Student: What is the target?

Tutor: It is bS6, a protein of the small ribosomal subunit, from Endomicrobium trichonymphae. The site is a face of its beta sheet, together with neighbouring loops. All structures and binding effects here are predictions from computer models, not measurements.

Student: Here is the target sequence: MNYESTFIISPEAPIEKVEELTAKAVKIIEDLKGTFKTAQQLGKKRFAYPINKLREGSYVYIEFSGNGETVNALENFFKFNDLIVRFLTVKVEKKRVVAKMVAKAEPQAAMPQAANTAVTEVR

And here is the starting design, an 82-residue minibinder: GSSEYEMTLEVTFKDSKKAYIFAFMVLLEMLPEPDVEVYVEEDDNNTIVIIRLKDKEDFDDIVEHYEEEGYDVRVVDDEDDQ

Backbone model:
Amino acid sequence: MNYESTFIISPEAPIEKVEELTAKAVKIIEDLKGTFKTAQQLGKKRFAYPINKLREGSYVYIEFSGNGETVNALENFFKFNDLIVRFLTVKVEKKRVVAKMVAKAEPQAAMPQAANTAVTEVR
Amino acid sequence: GSSEYEMTLEVTFKDSKKAYIFAFMVLLEMLPEPDVEVYVEEDDNNTIVIIRLKDKEDFDDIVEHYEEEGYDVRVVDDEDDQ
Repeated sequence: MNYESTFIISPEAPIEKVEELTAKAVKIIEDLKGTFKTAQQLGKKRFAYPINKLREGSYVYIEFSGNGETVNALENFFKFNDLIVRFLTVKVEKKRVVAKMVAKAEPQAAMPQAANTAVTEVR
Repeated sequence: GSSEYEMTLEVTFKDSKKAYIFAFMVLLEMLPEPDVEVYVEEDDNNTIVIIRLKDKEDFDDIVEHYEEEGYDVRVVDDEDDQ
């Protein structure tokens, strides 16, 4: 199964720490028999809104394959790290022809329950 | 919704992967705001991320923010009424 994970690192983290956190994320993926595909440091970006009184943060994007154990370990790493402000991991649907994502704030369920093409939010 | 206070901006990408990454970044930044909707639509040559805000004084700042970051932003206004 293919996943995409995006996470935001505190702007107070030096670039060496950003690189370290990215490398740790990749190592977790590989240690749980996932396959790292690519990581992109999208750079320090100003937020459209302040997040936790922060006005900017460093965005990292990772593509990988794995399973639920891989995702759980990665998300636990994010949750335990004070330098990570927010994260989102979604399952990538391979190539469904009519896969237009229309996210409406209609509360059909509190959590994604069976959406095959929907964005999965991490809470 | 049903409100005319919907403010819509469209961000256009030639690469659908970049569009989905952008959409996730918007969701990450705006998750505490319950009245934000993000859609992704594709046409023949472009992928468009559609962001709808219900009623925010910050809309102009958000548009300028993404324009300053170099995105191809278009504000969608309904001029049929008023």

How do they meet?

Tutor: The binder's first helix lies across the sheet, with Ile21, Phe24, Met25 and Leu28 facing it. Its second helix approaches the target loop running from Arg46 to Tyr49. Each variant is built on the best design so far, the incumbent, and compared with it.

Student: What does H65F do?

Tutor: It ranks better and becomes the incumbent. In the second helix, His65 rests against the target's Arg46, Phe47 and Ala48 and hydrogen-bonds to the Arg46 backbone. Phe65 gives up that bond but keeps the same neighbours, so a nonpolar ring seems to be worth more here.

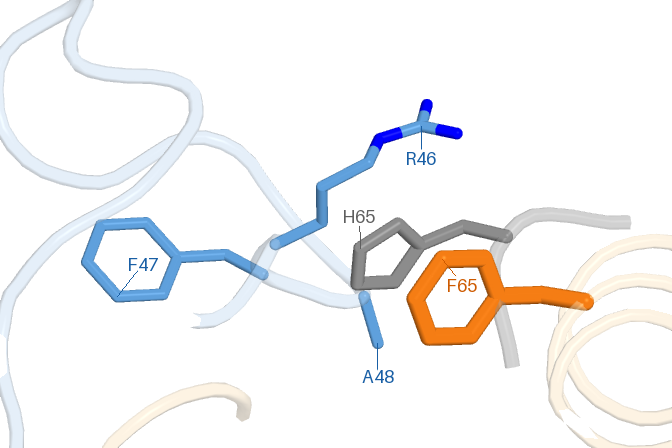
H65F beside Arg46, Phe47 and Ala48, with the old side chain gray, the new one orange and target residues blue. These views use one predicted model apiece and draw its polar contacts as dashes; some don't hold up in repeat predictions, and the text doesn't count them.

Student: And F65W, at the same position?

Tutor: That is predicted to destabilize the complex greatly. Phenylalanine fits along the target loop, whereas the tryptophan variant cannot be docked reliably. The double ring may be too bulky.

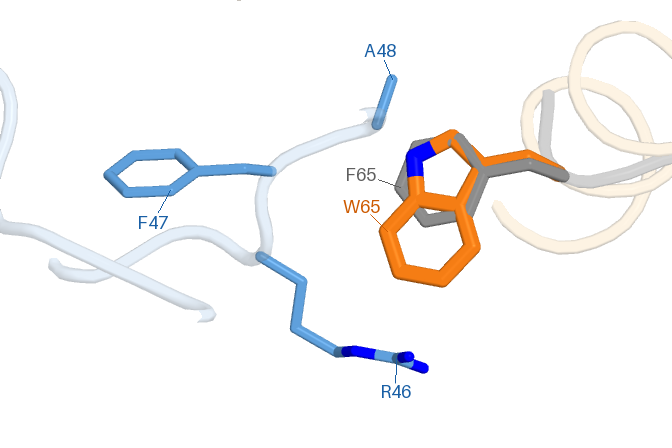
F65W laid onto the earlier pose, with the target's Arg46, Phe47 and Ala48.

Student: What about L28W, in the first helix?

Tutor: It comes out far behind in the prediction. Leu28 nestles among the target's Thr6, Ile8, Arg86, Phe87 and Leu88, with a backbone hydrogen bond to Arg86. With tryptophan, the binder's placement becomes uncertain, suggesting that this pocket has little spare room.

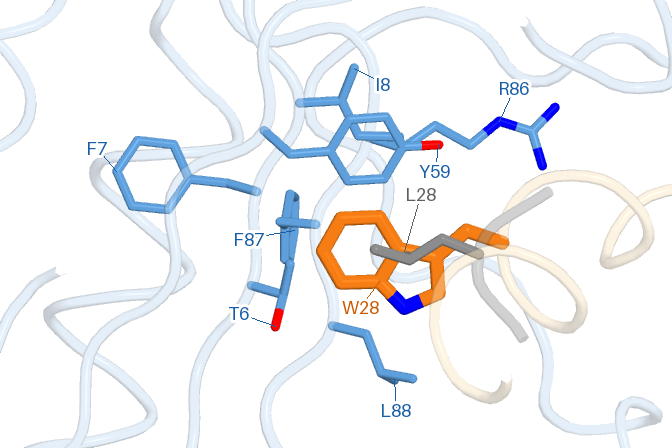
L28W among target residues including Thr6, Ile8, Arg86, Phe87 and Leu88.

Student: How does E29G fare?

Tutor: It ranks worse. The binder's Glu29 touches the target's Phe47 and Tyr59, and hydrogen-bonds to Tyr59 and the Ala48 backbone. Glycine has no side chain for this and tends to loosen helices; either could explain why no dependable arrangement emerges.

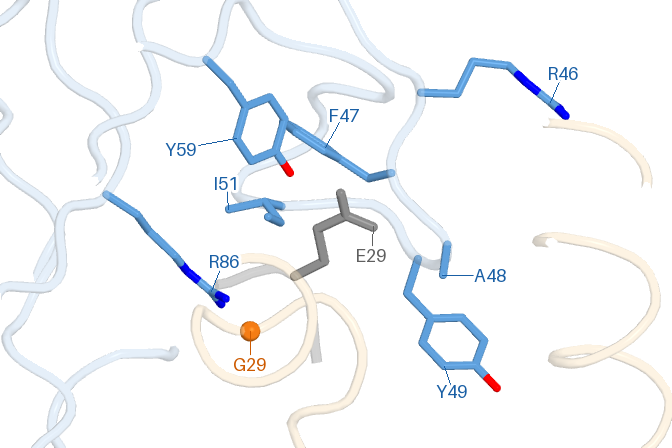
E29G with the target's Phe47, Ala48, Tyr59 and nearby residues.

Student: What happens with I21E?

Tutor: The change is predicted to diminish binding. Ile21 leans on the target's Tyr61, but glutamate finds no lasting partner, and the binder shifts. Its residues 29 and 30 gain backbone hydrogen bonds to the target's Tyr49, while Lys17 loses its salt bridge to the target's Glu63, and Phe24 leaves the target's Glu4 and Tyr61. A nonpolar contact here seems to keep the helix in position.

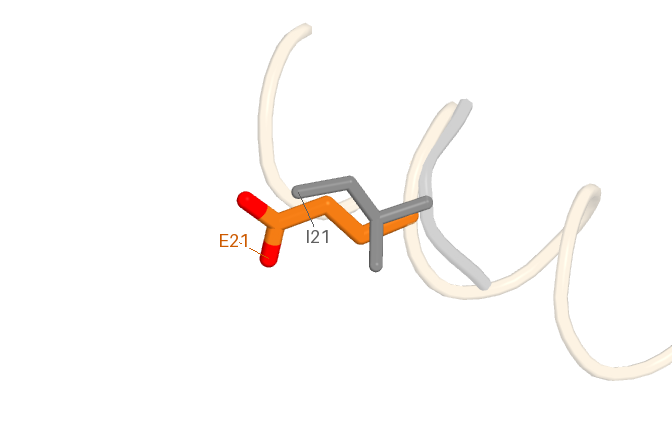
I21E with the old binder laid onto the new pose and no target residue close enough to draw.

Student: And M25Y?

Tutor: It ranks much worse. Met25 fits between the target's Leu42, Lys45 and Tyr59, and tyrosine leaves the docking unresolved. A broad, rigid ring probably cannot follow the path of a slender, flexible chain.

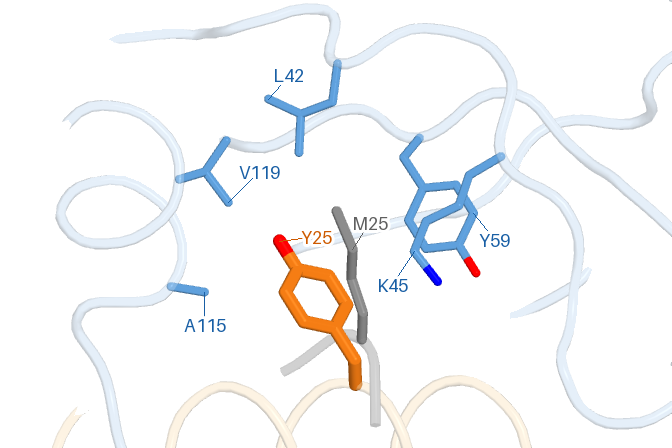
M25Y near the target's Leu42, Lys45 and Tyr59.

Student: What does I21K give?

Tutor: It comes out behind in the prediction. Lysine does not keep isoleucine's contact with the target's Tyr61. The binder again moves, losing the Lys17 salt bridge and Phe24's contacts with the target's Glu4 and Tyr61. Since both charges do this, the position appears to prefer a hydrophobic side chain.

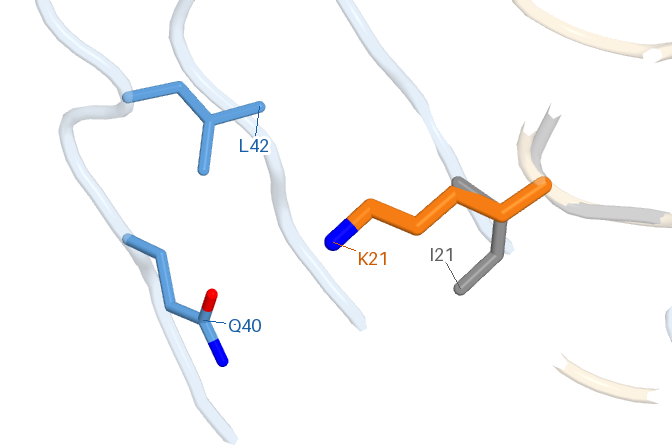
I21K with the old binder laid onto the new pose, near the target's Gln40 and Leu42.

Student: How about F65L?

Tutor: This is predicted to destabilize the complex. Leucine still touches the target's Arg46 but loses Phe47 and Ala48. Being nonpolar is apparently not enough: a single flat ring seems to span this loop best.

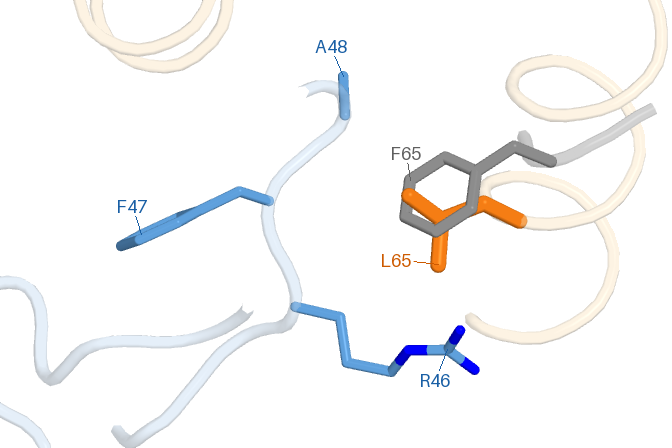
F65L beside the target's Arg46, Phe47 and Ala48.

Student: What about E41D, in the binder's second strand?

Tutor: It ranks worse. Glu41 has no persistent contact with the target, yet the shorter aspartate leaves the modelled complex uncertain. The contacts do not explain this.

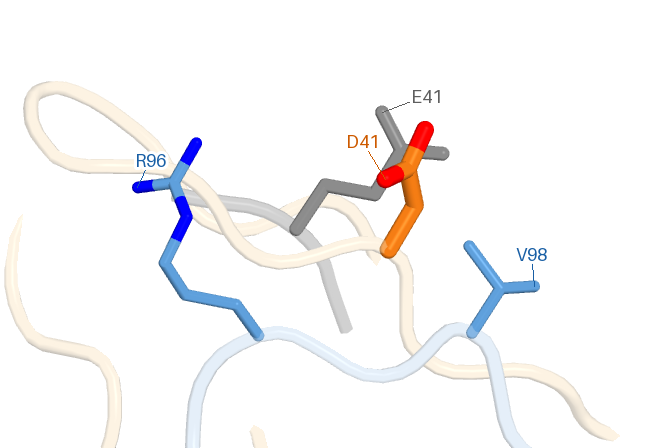
E41D near the target's Arg96 and Val98.

Student: And M25L?

Tutor: It is predicted to diminish binding. Methionine reaches the target's Leu42, Lys45 and Tyr59, while leucine yields no trustworthy placement. Leucine is hydrophobic too, but branched, so together with tyrosine it suggests that shape and flexibility matter here.

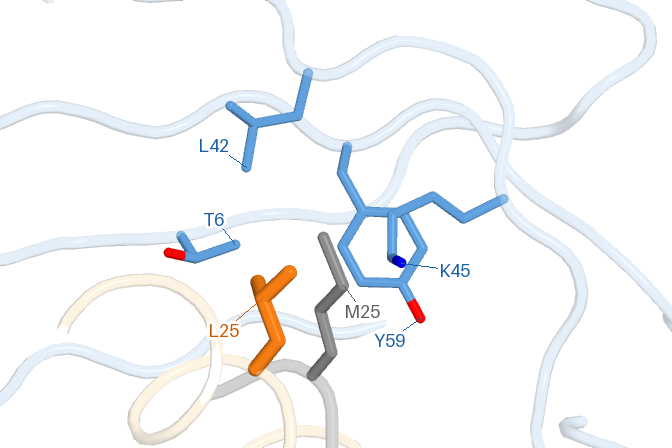
M25L with the target's Thr6, Leu42, Lys45 and Tyr59.

Student: What do K17R and D58W do together?

Tutor: The pair comes out behind in the prediction. Lys17 touches the target's Tyr61 and forms a salt bridge with Glu63, whereas arginine only grazes Gln40. In the second helix, Trp58 keeps Asp58's contact with the target's Tyr49 but not its hydrogen bond. The binder's Glu33 gains a hydrogen bond to that tyrosine, while Met30 and Ile62 lose touch with it. Either change could be responsible.

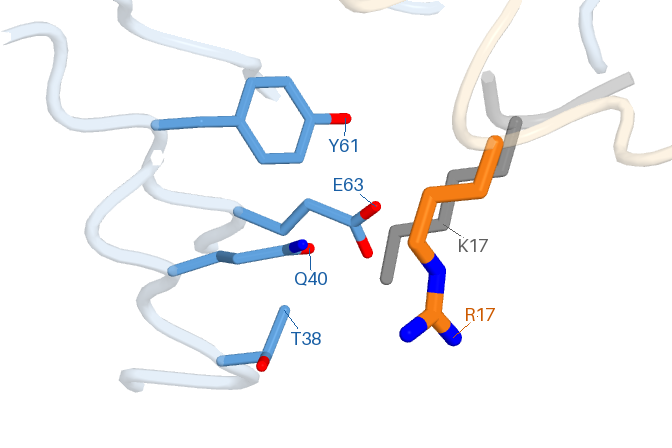
K17R near the target's Thr38, Gln40, Tyr61 and Glu63.

Student: And E29D with V40M?

Tutor: That variant ranks worse and has no reliable docking. Aspartate may be too short for Glu29's hydrogen bonds to the target's Ala48 and Tyr59. The binder's Val40, in its second strand, only brushes the target's Arg96 and Val97, but methionine's effect there cannot be separated out.

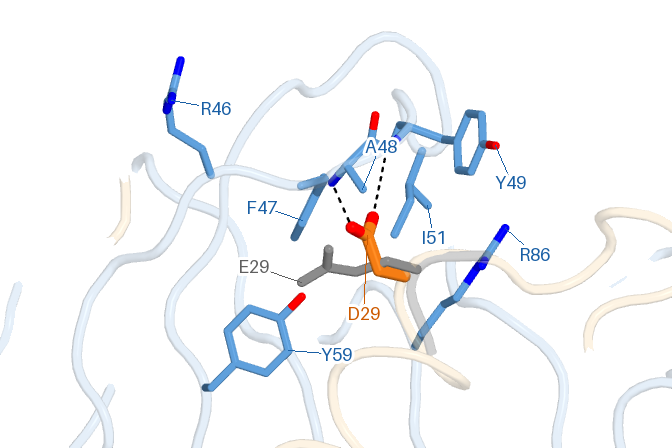
E29D with the target's Phe47, Ala48, Tyr59 and nearby residues.

Student: What about L28K?

Tutor: It is predicted to destabilize the complex severely, and the binder's position becomes doubtful. Lysine would bring a positive charge into leucine's largely nonpolar pocket, beside the target's Arg86, which is probably costly.

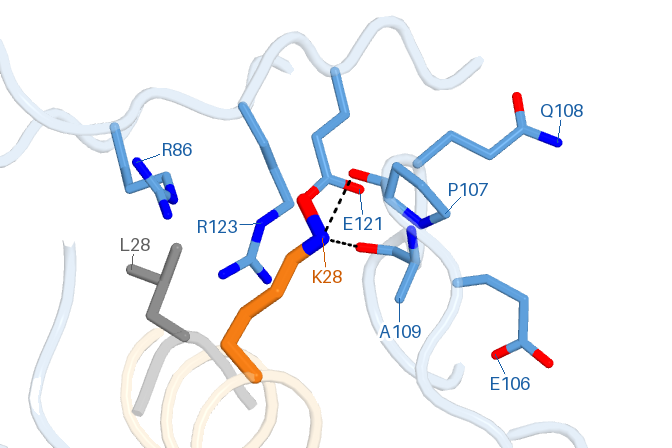
L28K with target residues including Arg86, Glu106 and Pro107.

Student: How does L28F do alongside E29D?

Tutor: They come out far behind in the prediction, with no convincing placement. Phenylalanine may crowd Leu28's pocket, and aspartate may fall short of Glu29's partners. Neither change is tested alone, so their shares are unknown.

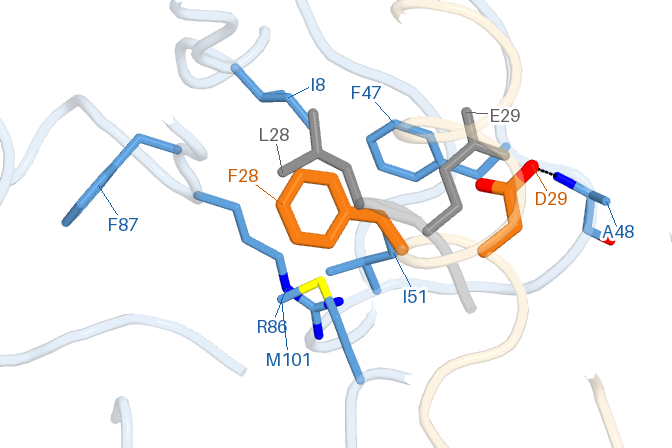
L28F and E29D near the target's Ile8, Phe47, Ala48, Arg86 and Phe87.

Student: What does F24Y do?

Tutor: It is predicted to boost binding greatly, and becomes the incumbent. Phe24 lies against the target's Glu4, Thr6, Tyr61, Leu88 and Val90. Tyrosine keeps all but Thr6, adds Met101 and hydrogen-bonds to Glu4. The likely advantage is that the ring stays on the nonpolar patch while its hydroxyl reaches a carboxylate at the edge.

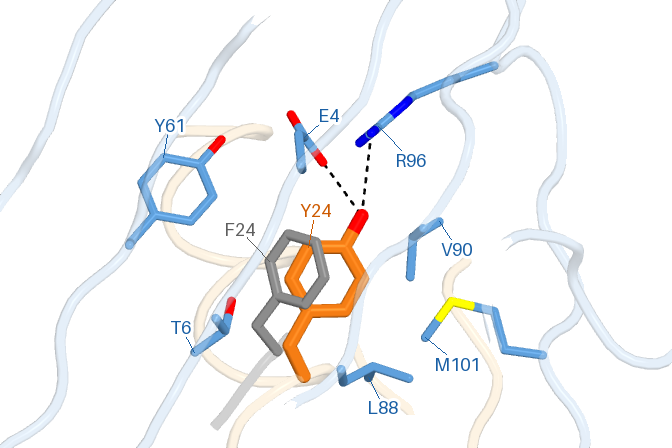
F24Y among target residues including Glu4, Tyr61, Leu88, Val90 and Met101.

Student: And M30L?

Tutor: It ranks about the same, so Met30 stays. Both side chains, at the end of the first helix, touch the target's Tyr49, and either seems an adequate nonpolar partner.

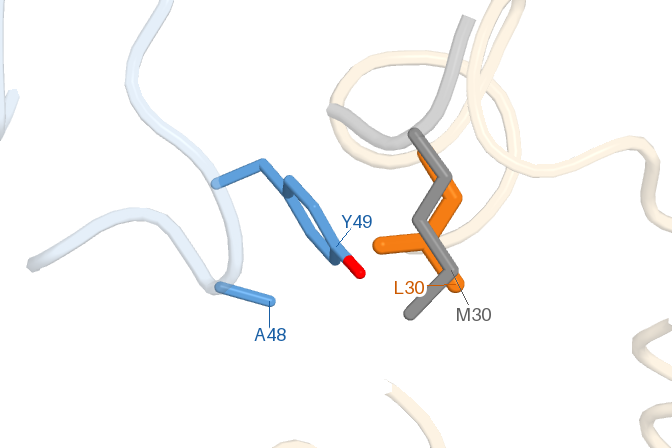
M30L beside the target's Ala48 and Tyr49.

Student: What about V36I?

Tutor: It comes out roughly level in the prediction and is not kept. Val36, in a binder loop, only skims the target's Ala103, and isoleucine makes no consistent contact, so little seems to be at stake.

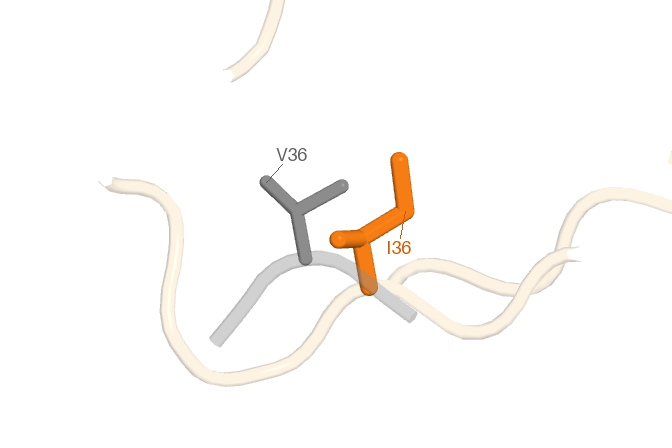
V36I with no target residue close enough to draw.

Student: How does E41A fare?

Tutor: Predicted binding is essentially unchanged, and the incumbent stays. Glu41 now has a faint contact with the target's Ala99, which alanine lacks. The charge seems dispensable, so the aspartate result may reflect that residue's poor fit in strands.

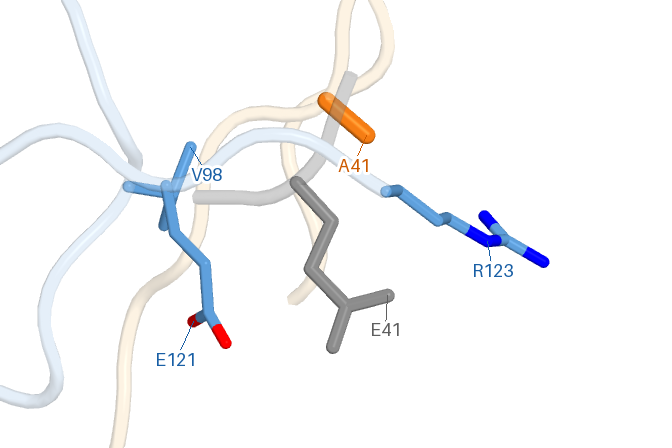
E41A near the target's Val98, Glu121 and Arg123.

Student: What do E37I and D61H do together?

Tutor: They are predicted to stabilize the complex, and both are kept. In the second strand, Glu37 just grazes the target's Lys104, and isoleucine has no regular partner. In the second helix, Asp61 makes no lasting contact, but His61 rests on the target's Tyr49 and hydrogen-bonds to the Ala48 backbone. The binder's Ile21 and Pro34 gain contacts with the target's Leu42 and Tyr49 respectively, while its Asp58 and Tyr66 lose packing against Tyr49 and Ala48. Histidine offers the more visible explanation, but neither change is isolated.

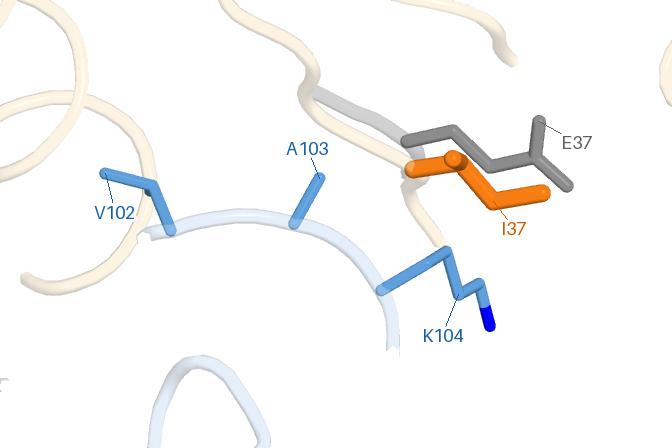
E37I near the target's Val102, Ala103 and Lys104.

Student: Which design is best overall?

Tutor: The one carrying F24Y, E37I, D61H and H65F. It ranks far better than the start, and its interface is predicted with confidence. Its sequence is: GSSEYEMTLEVTFKDSKKAYIFAYMVLLEMLPEPDVIVYVEEDDNNTIVIIRLKDKEDFDHIVEFYEEEGYDVRVVDDEDDQ

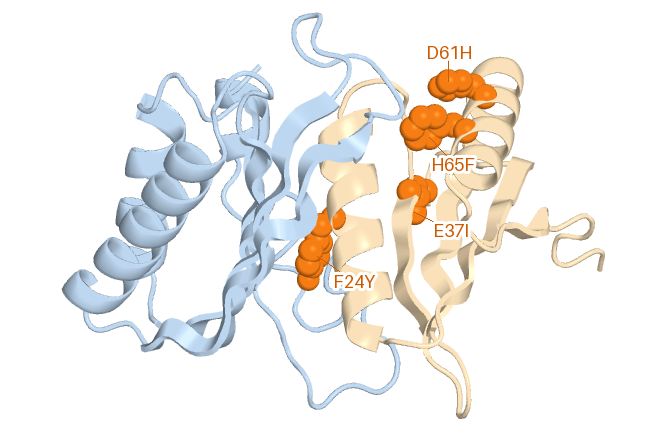
The final complex, with the target pale blue, the binder pale orange and side chains that differ from the start as orange spheres.

Student: So what does this target want from a binder?

Tutor: The predictions favor a closely fitted helix across the sheet. That means hydrophobic Ile21 against the target's Leu42 and Tyr61, Tyr24 bonding to the target's Glu4, flexible Met25 by the target's Lys45 and Tyr59, and Leu28 in the pocket around the target's Phe87. Polar links flank these: Lys17 to the target's Glu63, and Glu29 to the target's Ala48 and Tyr59.

Along the target's Arg46 to Tyr49 loop, they favor phenylalanine at binder position 65, methionine or leucine at 30, and possibly histidine at 61. They argue against charge at 21 or 28, large rings at 25 or 28, leucine at 25 or 65, tryptophan at 65, glycine at 29 and aspartate at 41.